# Editing a minibinder against a Chloroflexota thioesterase

The target is a thioesterase from a Chloroflexota bacterium.

Target sequence: MAKPLDPGMSVEETIETRPGMGVKHVGPVEMLSTPSMIGMMEGVCLKVLQQSLEGSITSVGYHVDVKHLAPHPVGKPVRVKSTFVNSDGRRYTFQVQAYSGEVKIGEGTHTRVAVDPSKFRQRPPGS

Starting binder sequence: QDYVYFIAKDKDGNFYVMRYDIDDEELTIEAKKSSVEEAKQFMKDNYDYVYGYNEDVDLEKLLGR

Computed backbone of the complex, before any changes:
Amino acid sequence: MAKPLDPGMSVEETIETRPGMGVKHVGPVEMLSTPSMIGMMEGVCLKVLQQSLEGSITSVGYHVDVKHLAPHPVGKPVRVKSTFVNSDGRRYTFQVQAYSGEVKIGEGTHTRVAVDPSKFRQRPPGS
Amino acid sequence: QDYVYFIAKDKDGNFYVMRYDIDDEELTIEAKKSSVEEAKQFMKDNYDYVYGYNEDVDLEKLLGR
């Protein structure tokens, strides 16, 4: 039985960035890529939701609507904030923001789907 | 009809393309591949949109074994 999430509940995490998380063809410094920024946002949402789900239930990404607002140099930390908005019991929607220092570098929404493994229908692998 | 697709890995290093039917609440394996790259390619070849973020899903834990 999942622990309830209260609308408006938020978590913020500071995440280090490493070589390979960005692009350099835009300039001489590796800048954080949009996919990496989105991945960090999704990871924080996953952590928040997983604390609420029963141990056998997991969640998977379903939707993302995020703007990449400003550059961030790789090698500096990013602050990611996730705020739970609502759920219909299957889909869980979050507001997300990412910051480089005090500059907002991204914002939007992310929806995850809770997957119940008891609903598995056995099929031969490779089908 | 709403589906979500993701990749799960077993302990032997096999990668599975999973499908979850959100409306019918039904989870299935669509393909088995020997690398994450092959699983992603299968999804790209067979589906118009794939979220693709969930490669860290543990198949054994997911299936309750």
């Amino acid at each position: 039985m999942a622990k309830p999430l209260d609308p408006g509940m938020s978590v913020e995490e500071t995440i280090e960035t490493r070589p390979g998380m960005g692009v350099k063809h835009v300039g001489p410094v590796e800048m954080l890529s949009t996919p990496s920024m989105i991945g960090m946002m999704e990871g924080v949402c996953l952590k928040v939701l997983q604390q609420s789900l029963e141990g056998s239930i997991t969640s998977v990404g379903y939707h993302v609507d995020v703007k990449h607002l400003a550059p961030h140099p790789v090698g500096k930390p990013v602050r990611v904030k996730s705020t739970f908005v609502n759920s219909d019991g299957r889909r869980y929607t979050f507001q997300v923001q990412a910051y480089s220092g005090e500059v907002k570098i991204g914002e939007g929404t992310h929806t995850r789907v809770a997957v119940d493994p008891s609903k598995f229908r056995q099929r031969p692998p490779g089908s | 009809q709403d589906y979500v697709y993701f990749i799960a890995k077993d302990k032997d290093g096999n990668f599975y393309v999973m499908r979850y039917d959100i409306d019918d609440e039904e989870l299935t394996i669509e393909a088995k591949k020997s690398s994450v790259e092959e699983a992603k390619q299968f999804m790209k070849d067979n589906y118009d949109y794939v979220y693709g973020y969930n490669e860290d899903v543990d198949l054994e834990k997911l299936l309750g074994r």

Every structure and binding outcome here is a computational prediction, and none comes from an experiment.

## F6Y

Binder F6, on the first strand, rests against target V60. Replacing it with tyrosine adds a hydroxyl to the ring.

Predicted binding is weaker, and the starting design remains the incumbent. The model cannot place the variant reliably, but a polar group may be costly beside the nonpolar valine.

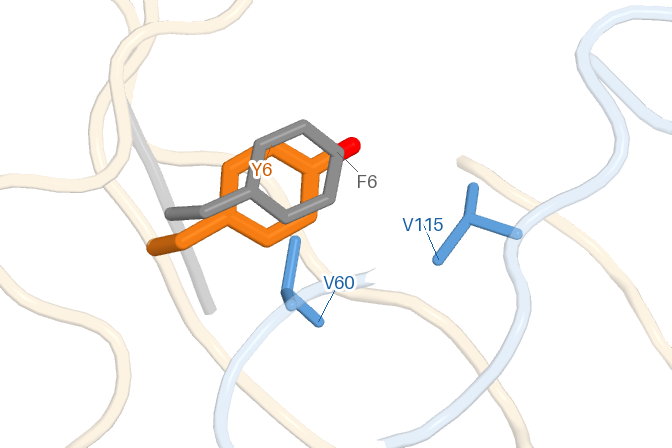
F6Y near target V60 and V115, with the old side chain in gray, the new one in orange and target residues in blue. Only one of the repeated predictions is pictured each time, with dashes for its possible hydrogen bonds; the text goes by what most predictions agree on, which may be fewer bonds.

## F6V/L63G

This design shrinks two binder side chains: F6, which touches target V60, and L63, which leans on target F120 from the second helix.

The pair is computed to be very unfavorable and is dropped. No dependable pose emerges. Lost hydrophobic surface is a likely cause, and glycine may also loosen the helix.

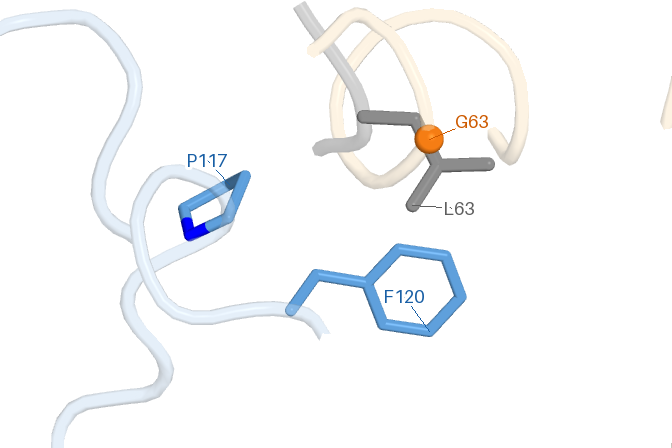
L63G, shown with target P117 and F120.

## D2E/V4I

Binder D2, in a loop, hydrogen-bonds to target Y62 and forms a salt bridge with R91. Binder V4, on the first strand, nestles among target V60, Y62 and V113. Each replacement adds one carbon.

By the model, this design is less likely to bind, so the incumbent stays. Its placement is uncertain. Even conservative replacements can crowd a snug site, though either could be responsible here.

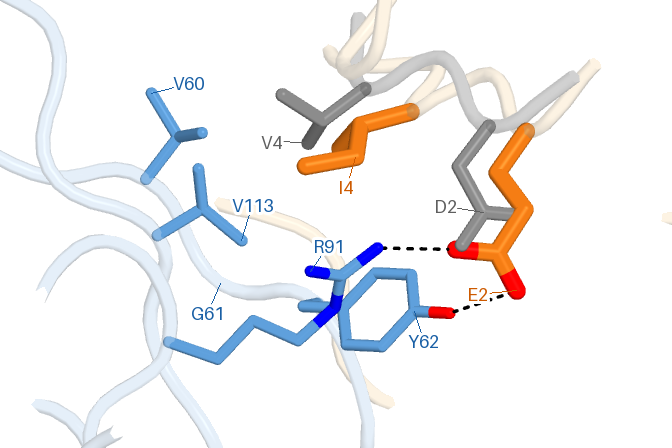
D2E/V4I among target V60, G61, Y62, R91 and V113.

## E26V

On the binder's third strand, E26 lies against target R121 and forms a salt bridge with it. Valine removes the charge.

Predicted binding is essentially unchanged, and E26 is retained. V26 touches target R121 and R123, while binder T28 loses contact with R121 and binder E30 loses its bridge to R123. These salt bridges may contribute little, or the new packing may offset their loss.

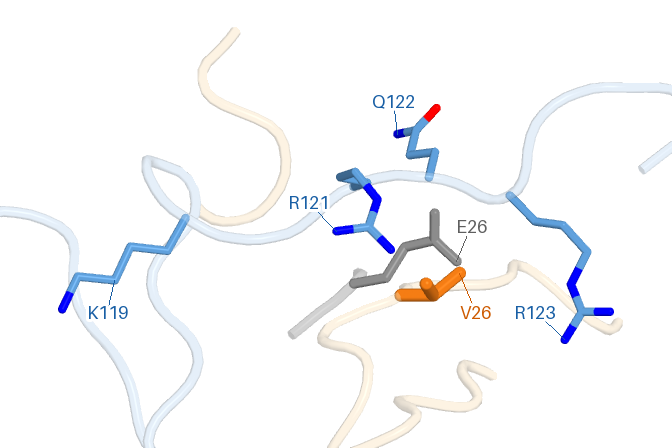
E26V beside target K119, R121, Q122 and R123.

## F6N

Here the binder ring that meets target V60 gives way to a small polar amide.

The result is a large predicted loss, with no trustworthy pose, and F6 stays. Together with the tyrosine result, this suggests that the position needs both bulk and a nonpolar surface.

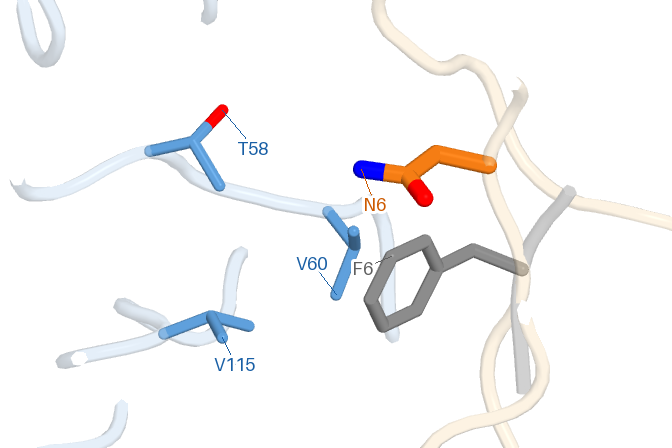
F6N with target T58, V60 and V115.

## E30R/Y51N

Binder E30, on the third strand, forms a salt bridge with target R123. Binder Y51, in a loop, hydrogen-bonds to target E42 and H110 and lies along the strand from G61 to V64. The replacements reverse a charge and remove a ring.

The design is about as likely to bind as the incumbent, by the model, and is not adopted. R30 sits near the similarly charged target R123, and N51 makes no lasting contact. Both changes look harmful, so the contacts do not explain this result.

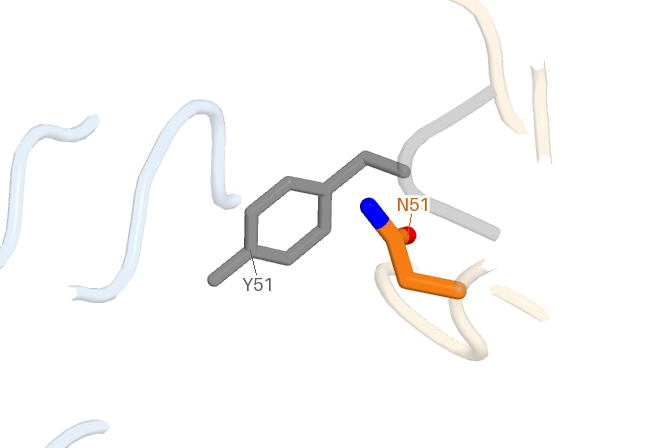
Y51N, with the old binder laid onto the new pose and no target residue close enough to draw.

## Y20E/I22R

Binder Y20, on the second strand, covers target V113 and V115. In the following loop, I22 touches target Y62, R90, R91 and V113, and has a backbone hydrogen bond to R90. Both binder residues become charged.

Predicted binding is much weaker, and the incumbent holds. The model finds no convincing pose. Charges probably suit this valine patch poorly, and R22 could also be repelled by the target's arginines.

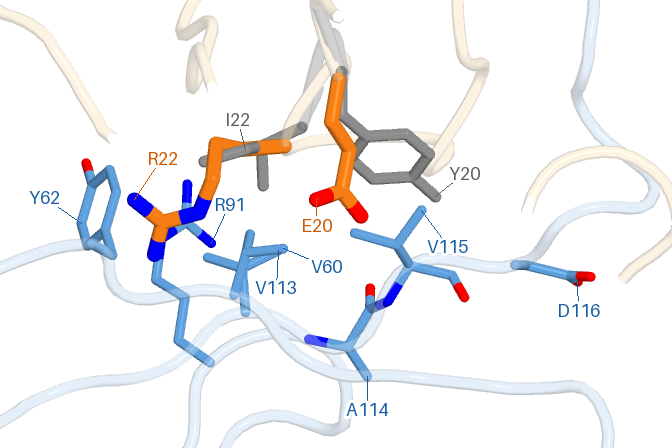
Y20E/I22R laid onto the earlier design's pose, near target Y62, R91, V113 and V115.

## Y20R/I22N

The same binder residues, which together shield target V113 and V115, now become arginine and asparagine.

This brings another large predicted loss without a reliable pose, and the design is discarded. Opposite charges at position 20 fare alike in these pairs, which points to lost hydrophobic cover as the shared problem. Neither design separates the two positions.

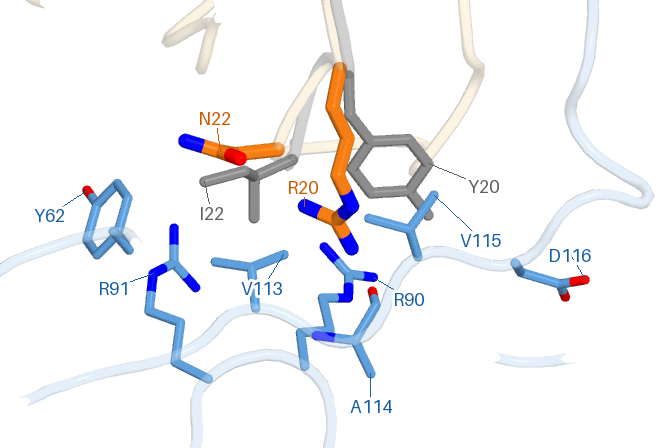
Y20R/I22N laid onto the earlier design's pose, near target Y62, R90, R91, V113 and V115.

## G52N/Y53S

In a binder loop, G52 has no persistent target contact, while Y53 rests against target E42. Both become small polar residues.

The pair is computed to be favorable, and this design becomes the incumbent. S53 hydrogen-bonds to target E42, while N52 has no steady partner. A short hydroxyl side chain may suit the carboxylate better than a ring does, though replacing glycine could also restrain the loop.

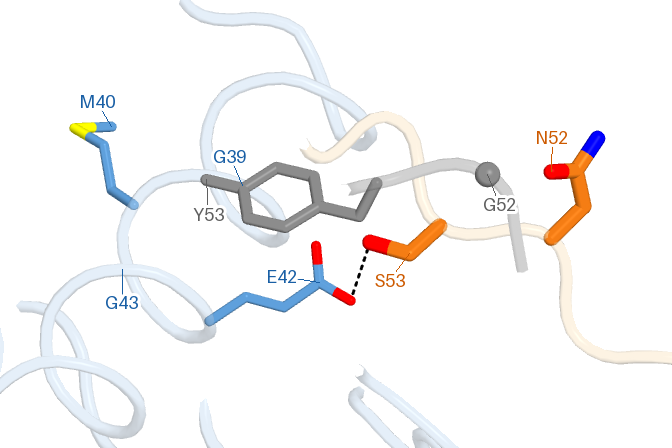
G52N/Y53S beside target G39, M40, E42 and G43.

## Y20P/E25Y

In the new incumbent, Y20 still covers target V113 and V115. Binder E25, on the third strand, lies against target K119 and pairs with its charge. They become proline and tyrosine, respectively.

By the model, this design is far less likely to bind, and it is set aside. Its pose is unresolved. Proline lacks a backbone amide hydrogen and may disrupt the strand, while tyrosine cannot preserve the salt bridge.

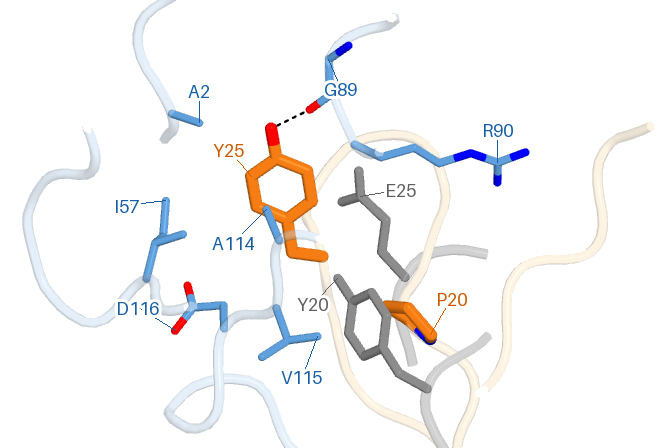
Y20P/E25Y with target residues including R90, A114, V115 and D116.

## N54F/D56I

Neither N54 nor D56, both in a binder loop, touches the target consistently. This design makes both hydrophobic.

Predicted binding is stronger, and both replacements are carried forward. F54 reaches P35 and I38 on a target helix, and its backbone hydrogen-bonds to E42. I56 finds no regular partner. Binder N52 now touches target V64 and hydrogen-bonds to its backbone. Meanwhile, binder I22 loses contact with target Y62, and binder Y51 loses its hydrogen bond to E42 and its contact with G61.

Covering a new nonpolar patch is a plausible explanation, although F54 is never tested alone.

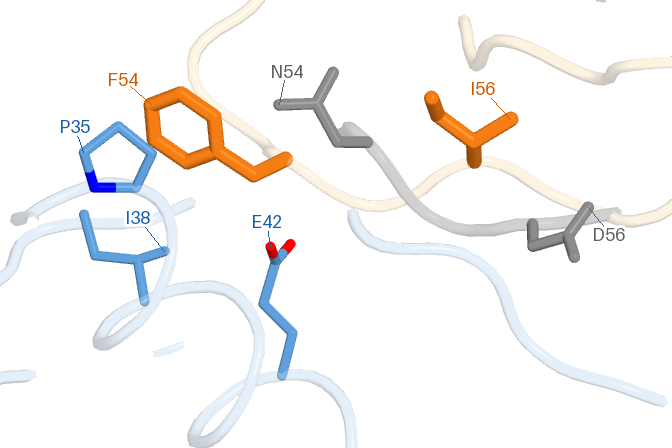
N54F/D56I with target P35, I38 and E42.

## V57F

Binder V57, in a loop, only grazes target V60. Phenylalanine has a longer reach.

The replacement is a predicted loss, so V57 stays. F57 does settle against V60, binder D2 and I22 gain packing with target Y62, and binder Y51 regains its bond to E42. However, binder N52 lets go of target V64, and S53 loses its hydrogen bond to target E42. The ring may make its contact at the expense of the loop's overall fit.

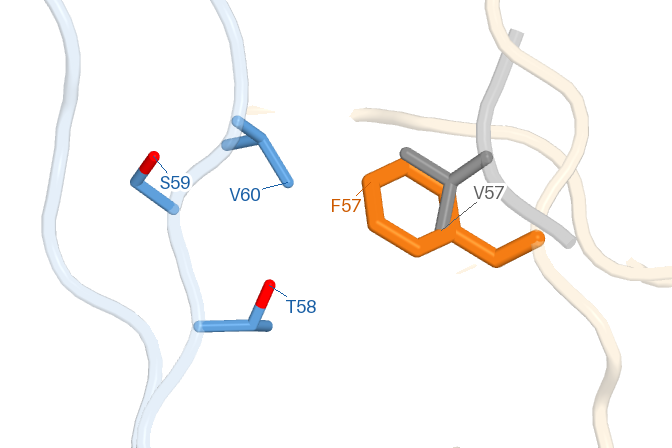
V57F beside target T58, S59 and V60.

## F6Y/L63I

Binder F6 and L63 meet target V60 and F120, respectively. This design adds a hydroxyl to the first and moves the side-chain branch of the second.

The combination is computed to be strongly unfavorable and is not kept. Y6 still touches V60, but I63 has no stable target contact. Tyrosine was already a predicted loss in the starting design, and losing the contact with F120 may add to that cost.

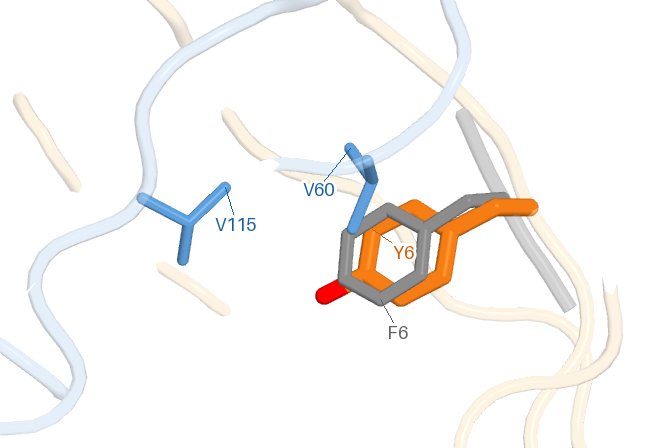
F6Y, shown with target V60 and V115.

## V36L/V57F

Binder V36, in the first helix, has no sustained target contact, while V57 just brushes target V60. Both side chains grow.

Predicted binding is weaker, leaving the incumbent in place. L36 does not engage the target, and F57 again meets V60. Binder I22 and Y51 recover some contacts, but N52 separates from target V64 and F54 loses its backbone bond to target E42. Both designs containing F57 disturb this loop, which suggests that the ring is the cause.

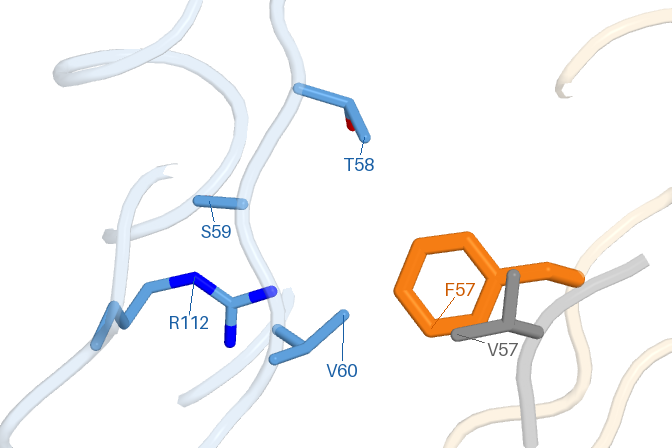
V57F with target T58, S59, V60 and R112.

## D2F/M43I

In the incumbent, D2 forms a salt bridge with target R91, and M43, in the binder's first helix, has no steady contact. They become phenylalanine and isoleucine.

By the model, this design is more likely to bind, and it takes over as the incumbent. F2 lies against target Y62 and R91, while I43 remains unengaged. Binder E55 also comes near target E42, a potentially repulsive pairing.

A ring against tyrosine and arginine may be worth more than the salt bridge it replaces, although I43 could contribute through the binder's fold.

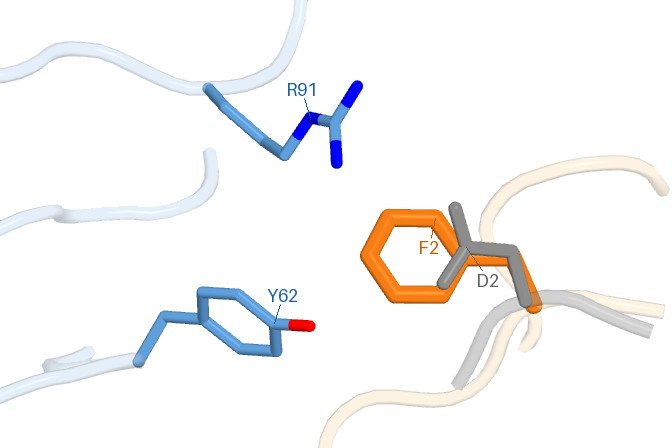
D2F beside target Y62 and R91.

## I22L

Binder I22 now touches target R90 and V113. Leucine keeps its size and hydrophobicity but branches farther from the backbone.

The replacement is a predicted gain and is kept. L22 touches the same residues, while binder F2 gains contact with target R90 and binder Y20 with target D116. The altered shape may let these neighbors settle more closely.

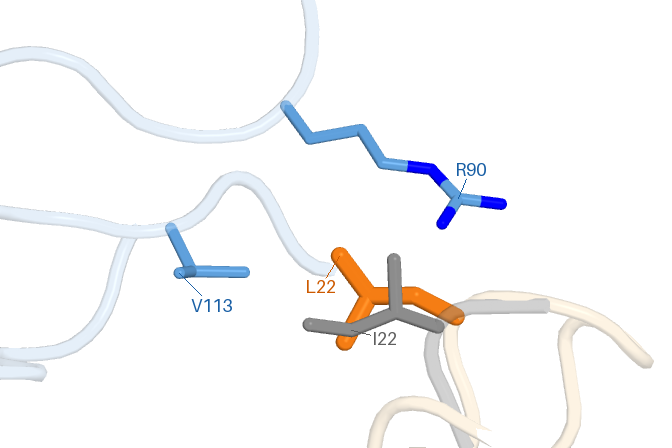
I22L with target R90 and V113.

## D2F/I22L/M43I/G52N/Y53S/N54F/D56I

The best design overall combines these replacements. Its predicted binding is much stronger than that of the starting design, and its interface is modeled with confidence.

Final binder sequence: QFYVYFIAKDKDGNFYVMRYDLDDEELTIEAKKSSVEEAKQFIKDNYDYVYNSFEIVDLEKLLGR

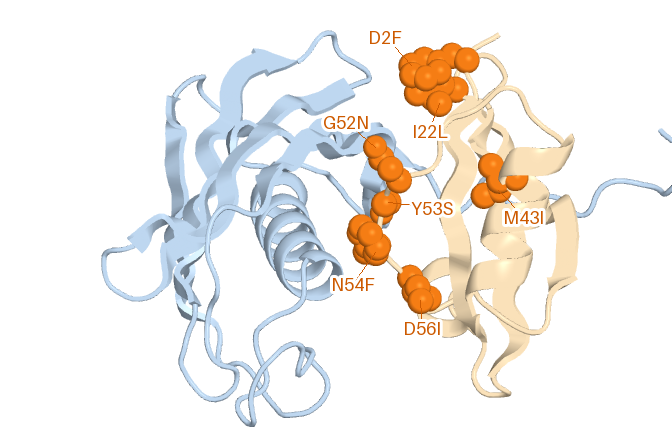
The final complex, with the target in pale blue, the binder in pale orange and side chains that differ from the start as orange spheres.

## What this target wants from a binder

The predictions favor hydrophobic cover over the target's strands at V60, Y62, V113 and V115. Binder F2, V4, F6, Y20 and L22 provide it. Phenylalanine is the best residue tried at position 6, and leucine is preferred to isoleucine at 22. Nearby, binder L27, I29 and L63 gather around target F120, with L27 also making backbone hydrogen bonds to target K119 and R121.

In the binder loop at positions 52 to 54, the model favors small polar residues followed by an aromatic one. N52 bonds to the backbone of target V64, S53 bonds to target E42, and F54 covers target P35 and I38. Binder E26, E30 and Y51 appear more tolerant, since designs replacing them leave predicted binding about the same.

The predictions argue against polar or smaller residues at position 6, charged or polar pairs at 20 and 22, and phenylalanine at 57. Proline at 20, glycine or isoleucine at 63, and D2E/V4I also look risky, though that evidence comes only from paired replacements.